# Shaping a minibinder against glycine cleavage system H protein

The target, glycine cleavage system H protein from Atribacterota: MNIPKDLLYTPEHLWVKEENGAYRCGITDFAQEELGDLVYVELPKPNLTVKKGDKIGDVESIKTVSNLYSPISGVITEVNSLLENKPEVINQSPYEKGWICVIQSTQPEEVGQLLSSDDYNKVIQENK

The starting design, a 64-residue minibinder: SRRLRRLADEVEERFKERMAVFREFIAEVYEEGGKEELYRELAQLYKEIRVRFKHLMDEVYARI

Folding the sequences together gives this model.
Amino acid sequence: MNIPKDLLYTPEHLWVKEENGAYRCGITDFAQEELGDLVYVELPKPNLTVKKGDKIGDVESIKTVSNLYSPISGVITEVNSLLENKPEVINQSPYEKGWICVIQSTQPEEVGQLLSSDDYNKVIQENK
Amino acid sequence: SRRLRRLADEVEERFKERMAVFREFIAEVYEEGGKEELYRELAQLYKEIRVRFKHLMDEVYARI
Repeated sequence: MNIPKDLLYTPEHLWVKEENGAYRCGITDFAQEELGDLVYVELPKPNLTVKKGDKIGDVESIKTVSNLYSPISGVITEVNSLLENKPEVINQSPYEKGWICVIQSTQPEEVGQLLSSDDYNKVIQENK
Repeated sequence: SRRLRRLADEVEERFKERMAVFREFIAEVYEEGGKEELYRELAQLYKEIRVRFKHLMDEVYARI
């Protein structure tokens, strides 16, 4: 199970990477393993203002649909349109090519509420 | 118009409901075993239908 130490995480299995004041997001390696092969991604809407915890999209496997919840409050500034036609990229490259959206934070204090890799690993172990 | 938008929303909702039934069927094909090629073809069809439907509805919403 790959849990990069330089990322932040949510209990809902999103990873978050700071990039020059913006925050790139996707689902974790654990999440894509639990879901299996993805067949569709309902991408977040670009330019949407969201609050932490808002539903911003979903990912679908044949077995289930998993909602995506915003890890922070902000504005969705980019979405990964590659996933529209190639949802399997999330399975193949969850932390690189499989990113889902970028959020410009409007509440910077919320970043301190995100989980470290060690704390996220505890979340995963408790769910086993 | 507001009526057309409400009807388009309903079309999307009903489509998603039918696609969930399709996913259940595909899952049953997988669970039965021994039909991996059929499963892969059905999963690919599901993906194609979802993408085509999304593109159609995006165009519809832009025009109503």

The site on the target spans strands bearing V39, Y40, E42 and E60, loops bearing D37 and I62, and a helical stretch around E84, N85 and P87. It mixes acidic groups with nonpolar surfaces.

The binder meets it with two helices. On helix 1, K16 and R23 form salt bridges with target E42 and E60, respectively. Target I62 lies against binder R23 and I26, along with Y39 and A43 of helix 2. Further along helix 2, Y46 and R50 reach target E60, K47 pairs with target E88, and K54 and H55 meet target E84.

All structures and binding changes here are computed by a model, not measured. Each design is made from and compared with the best so far, called the working design.

## The target's loops and strands

What does Y30K, on helix 1, do to the starting design?

Result: The modelled interface improves. Y30 has no steady partner, whereas K30 forms a salt bridge with target D37, which probably explains the gain. Binder Y39 also gains a hydrogen bond to D37, and R50 and V51 settle against target E60 and Y40, although K16 and K54 lose their salt bridges. Y30K enters the working design.

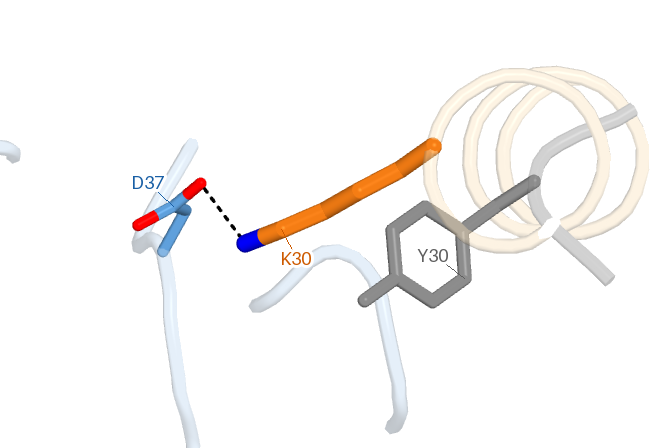
Y30K beside target D37, with the old side chain in gray, the new one in orange and the target in blue. The close-ups each come from a single predicted structure, whose polar contacts are dashed; a bond that most other predictions lack is treated as absent in the text.

How does R23Y, on the same helix, fare?

Result: It ranks far lower. R23 pairs with target E60, and with tyrosine there the binder cannot be placed reliably. A neutral ring presumably cannot stand in for a long, positive side chain.

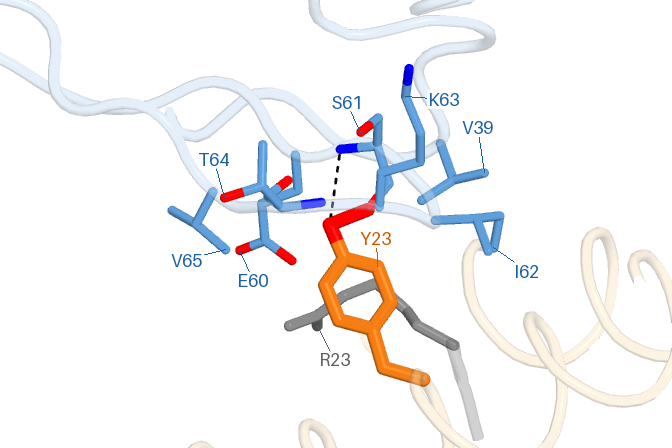
R23Y with target E60, S61, I62 and their neighbors.

What happens with Y39F/Y46I/K47R on helix 2?

Result: The modelled interface deteriorates sharply, leaving no dependable binding geometry. K47R keeps the charge that pairs with target E88, but the other replacements remove the hydroxyls suited to bonding with target D37 and E60. That loss is a plausible cause, though the effects cannot be separated.

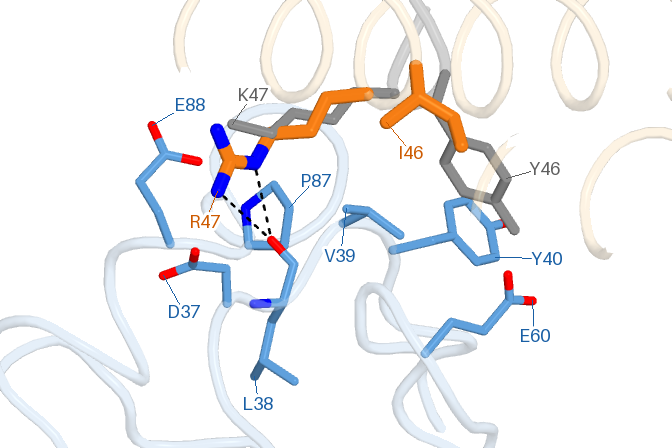
K47R and Y46I near target V39, E60, P87 and E88.

Where does K30D/Y46L/K54R rank?

Result: Far lower, and its placement is uncertain. K30D puts an acid where lysine pairs with target D37, Y46L gives up the hydrogen bond to target E60, and K54R alters a side chain resting on target Y40. Both repulsion and lost bonding could contribute.

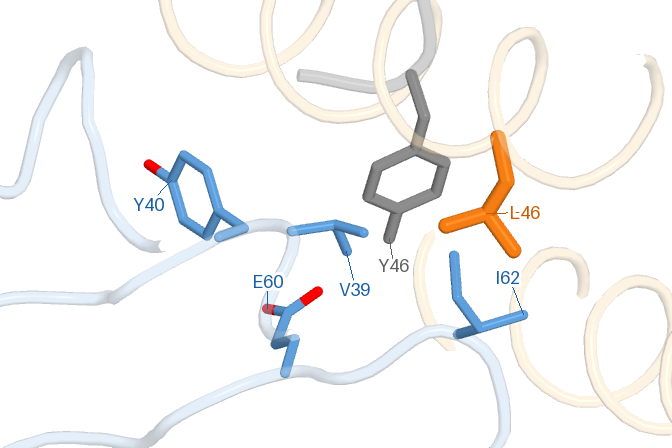
Y46L among target V39, Y40, E60 and I62.

What does Y46K do on its own?

Result: It is predicted to be severely damaging. Y46 lies against target V39 while hydrogen-bonding to target E60. Lysine might in principle pair with that acid, yet no convincing complex emerges, suggesting that the ring and its precisely held hydroxyl matter more than added charge.

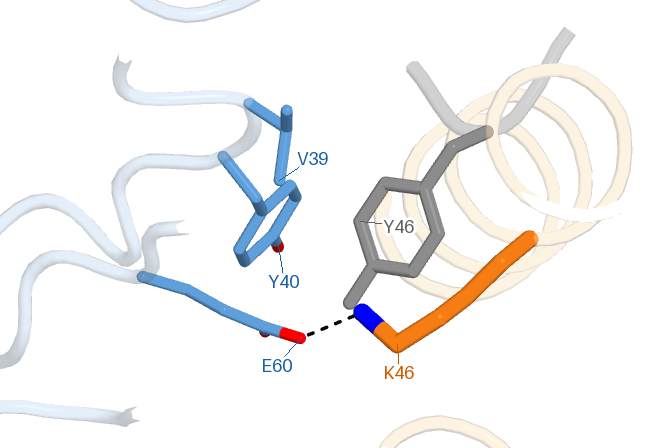
Y46K beside target V39, Y40 and E60.

And I26K, back on helix 1?

Result: This design ranks far lower, with no trustworthy docking. I26 only grazes target I62, so its contacts hardly explain so large a drop. A charge may be unwelcome beside this nonpolar patch.

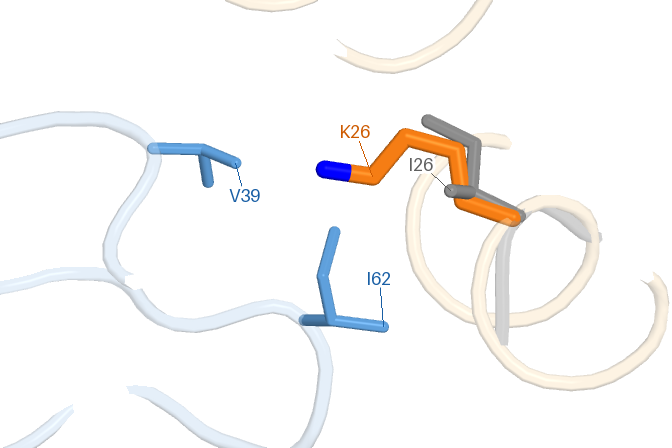
I26K laid onto the working design's pose, near target V39 and I62.

How does R23K/I26S/V51L compare?

Result: The modelled interface deteriorates greatly, and the binder's position becomes unclear. R23K shortens the side chain reaching target E60, I26S removes nonpolar bulk near target I62, and V51L enlarges a residue touching target Y40 and E84. No single replacement can be blamed.

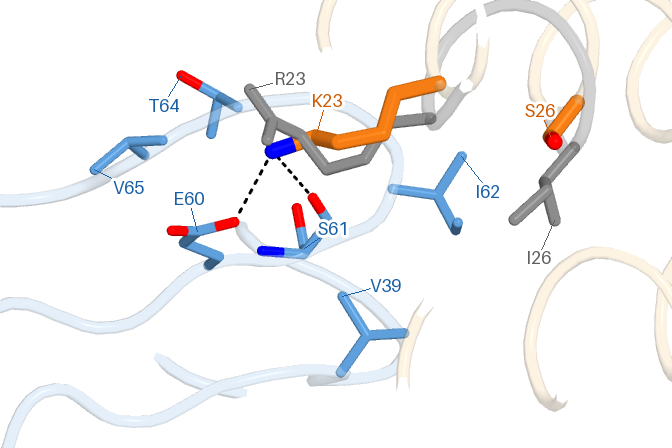
R23K and I26S facing the target segment around E60 and I62.

What follows from R50W on helix 2?

Result: A much lower rank. R50 lies along target Y40 and E60 and forms a salt bridge with the latter. Tryptophan yields no reliable arrangement, probably because it offers packing surface without the charge.

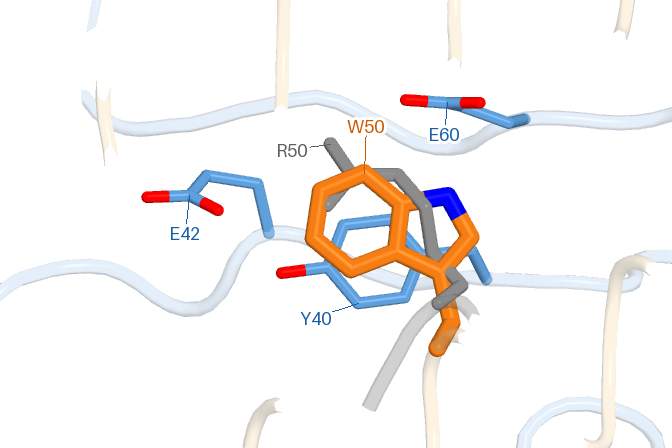
R50W with target Y40, E42 and E60.

## The helical edge and the neighboring strands and loops

What is the effect of R23T/A43V/K47Y?

Result: The combination is predicted to be highly damaging. T23 touches target I62, V43 rests on target V39, and Y47 hydrogen-bonds to target N85 and the backbone of E84. However, the salt bridges to target E60 and E88 disappear, as does some packing by binder Y39, V51 and K54. The new contacts apparently do not repay those losses.

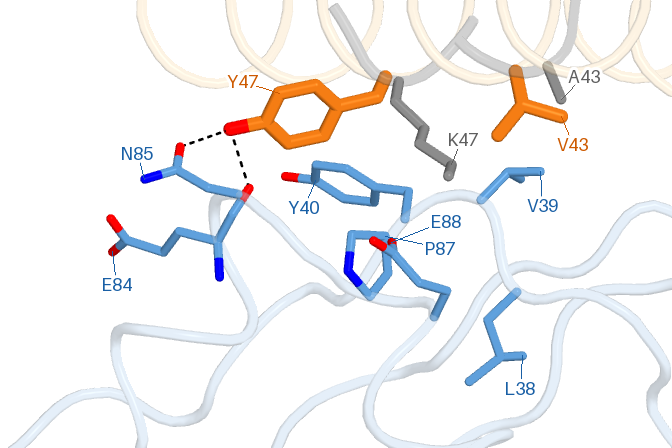
K47Y and A43V near target V39, E84, N85 and E88.

How does R23W/Y39M/Y46I turn out?

Result: It ranks far below the working design and has no well-defined pose. The original side chains supply a salt bridge and a hydrogen bond to target E60, plus a hydrogen bond to target D37. Largely nonpolar replacements likely leave these acids poorly partnered.

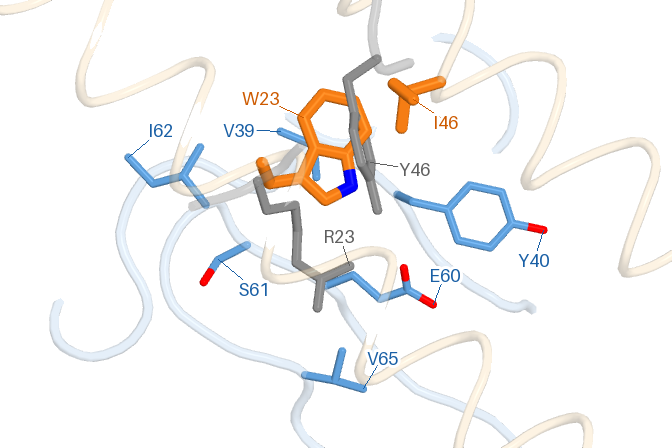
R23W and Y46I around target V39, Y40, E60 and I62.

What about R50I?

Result: The modelled interface deteriorates severely, with no clear placement. Isoleucine is short, branched and neutral, so it cannot reproduce the salt bridge to target E60 and may also fall short of target Y40.

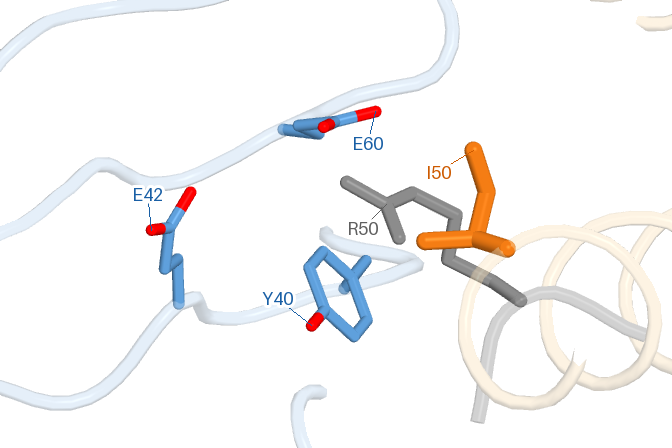
R50I beside target Y40, E42 and E60.

What does Y39Q change?

Result: The design ranks much lower. Y39 hydrogen-bonds to target D37 and leans on target I62, while Q39 makes no lasting contact. The salt bridge from binder K30 to D37 also goes, along with R50's packing against target E60, so the tyrosine may help seat other parts of the interface.

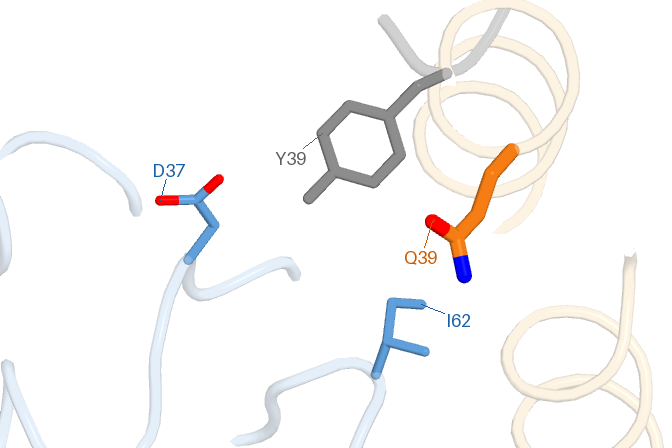
Y39Q with target D37 and I62.

Where does E24K/E28D/V51L land?

Result: It ranks higher. Binder positions 24 and 28 have no steady target contact before or after. V51 touches target Y40 and E84, whereas the longer L51 meets E84 and N85. Binder K54 regains its salt bridge to E84 as H55 loses its hydrogen bond there. Leucine is the only replacement in steady contact, but the others could act through helix stability or overall charge. All three join Y30K in the working design.

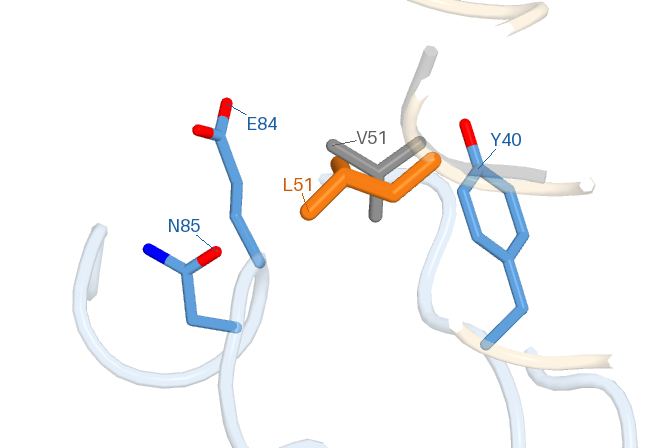
V51L near target Y40, E84 and N85.

How does R50M fare in this working design?

Result: It is predicted to be very damaging. M50 still lies against target Y40 but loses the salt bridge and packing with target E60, and binder K54 leaves Y40. Together with R50W and R50I, this suggests that nonpolar contact cannot replace arginine's charge pairing.

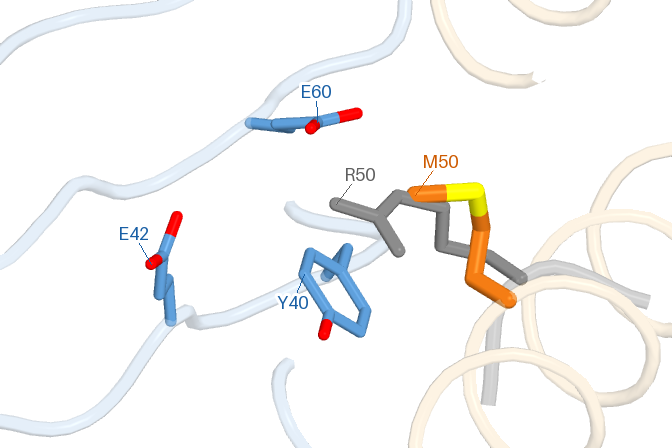
R50M alongside target Y40, E42 and E60.

What does K47N do on helix 2?

Result: This replacement is predicted to be advantageous. K47 touches target V39 and P87 and pairs with E88. N47 keeps the P87 contact and trades the salt bridge for hydrogen bonds to the target backbone at V39 and E84. Binder A27 now meets target I62, and Y46 and L51 meet target Y40, while L51 leaves target N85 and K54 loses its Y40 contact and E84 salt bridge. A short amide gripping the backbone may seat the helix better than a flexible lysine. K47N is carried forward.

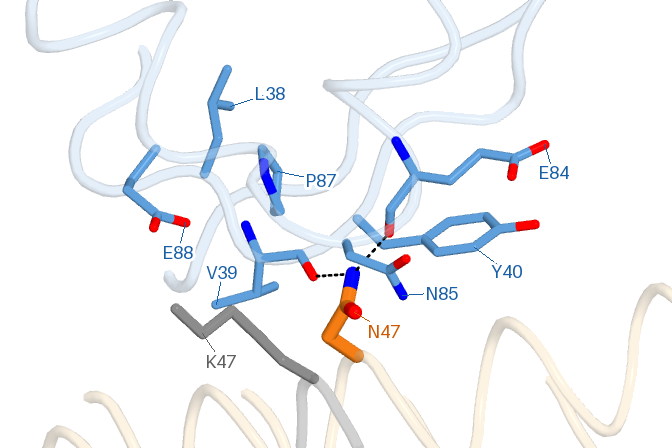
K47N among target V39, E84, P87 and E88.

## Around target I62 and Y40

What comes of A27D/L51R/K54R?

Result: The modelled interface deteriorates steeply, and no reliable complex is found. A27D introduces charge at a contact with target I62, L51R does so by target Y40 and E84, and K54R changes the residue touching target E42. Disrupted nonpolar packing is a reasonable but unisolated explanation.

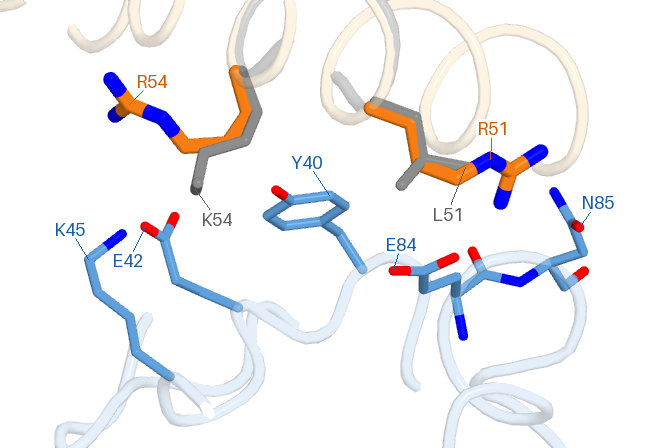
L51R and K54R laid onto the working design's pose, near target Y40, E42 and E84.

How does R23H compare?

Result: It ranks far lower. In the working design, R23 pairs with target E60, bonds to the backbone of S61 and touches I62. H23 keeps the latter contacts and adds a bond to the I62 backbone, but the salt bridge is gone, and binder Y46 and R50 lose some packing. Pairing with E60 again appears decisive.

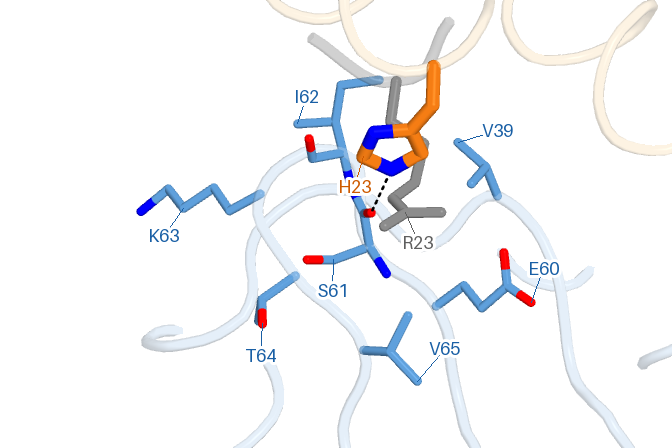
R23H beside target E60, S61 and I62.

What does A27I bring?

Result: The design ranks lower. Both side chains touch target I62, but with isoleucine, binder R23 loses its salt bridge to target E60. Extra bulk one helical turn away may nudge the arginine out of position.

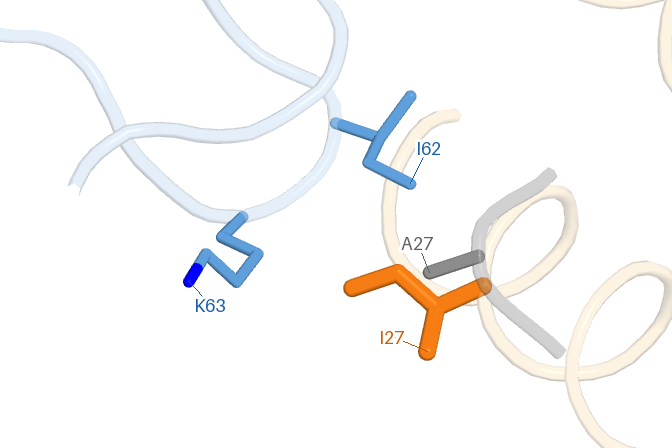
A27I with target I62 and K63.

What happens with R23W alone?

Result: It is predicted to be strongly damaging, leaving the binding geometry unresolved. Arginine engages target E60, S61 and I62 together, and a rigid, neutral ring probably cannot match its reach and charge.

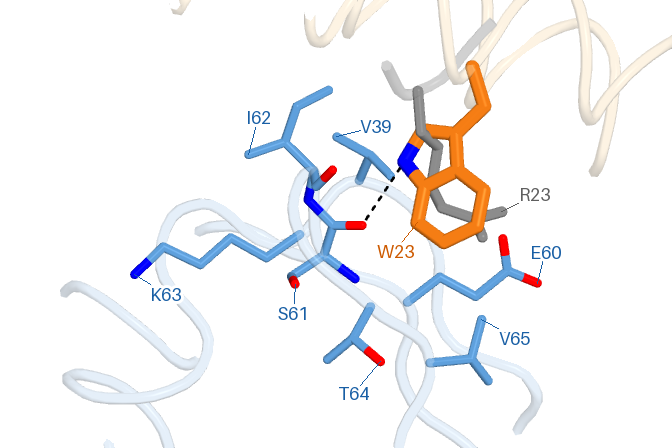
R23W near target E60, S61, I62 and surrounding residues.

## The whole interface

The best design carries E24K/E28D/Y30K/K47N/V51L. It ranks far higher than the start, and its interface is predicted with confidence.

Its sequence: SRRLRRLADEVEERFKERMAVFRKFIADVKEEGGKEELYRELAQLYNEIRLRFKHLMDEVYARI

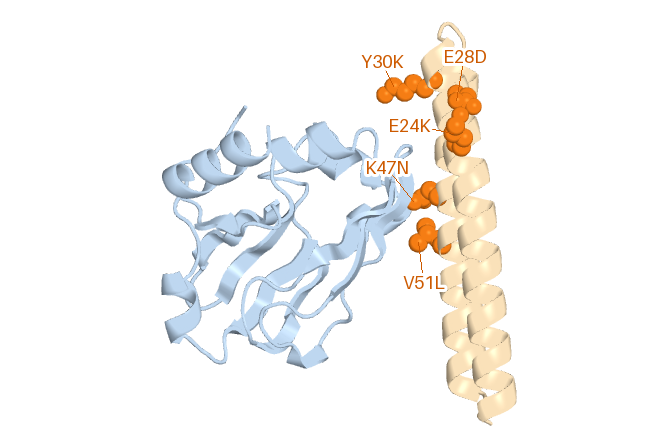
The final complex, with the target in pale blue, the binder in pale orange and side chains that differ from the start as orange spheres.

The predictions favor a binder that surrounds target E60 with R23, Y46 and R50. Each combines a polar bond to that acid with packing nearby, on target I62, V39 or Y40. Every design that replaces one of them ranks far lower.

At the target's loops, the favored partners are K30 and Y39 for D37, with Y39, nonpolar I26 and small A27 around I62. At the helical edge, the predictions prefer asparagine at binder position 47, bonding to the target backbone. L51 fits against target Y40 and E84, though its benefit is seen only together with E24K/E28D.

For predicted binding, avoid neutral replacements for the arginines at 23 and 50, loss of either interface tyrosine, lysine at 26 and extra bulk at 27. New contacts elsewhere seem worthwhile only while the bonds to target E60 stay intact.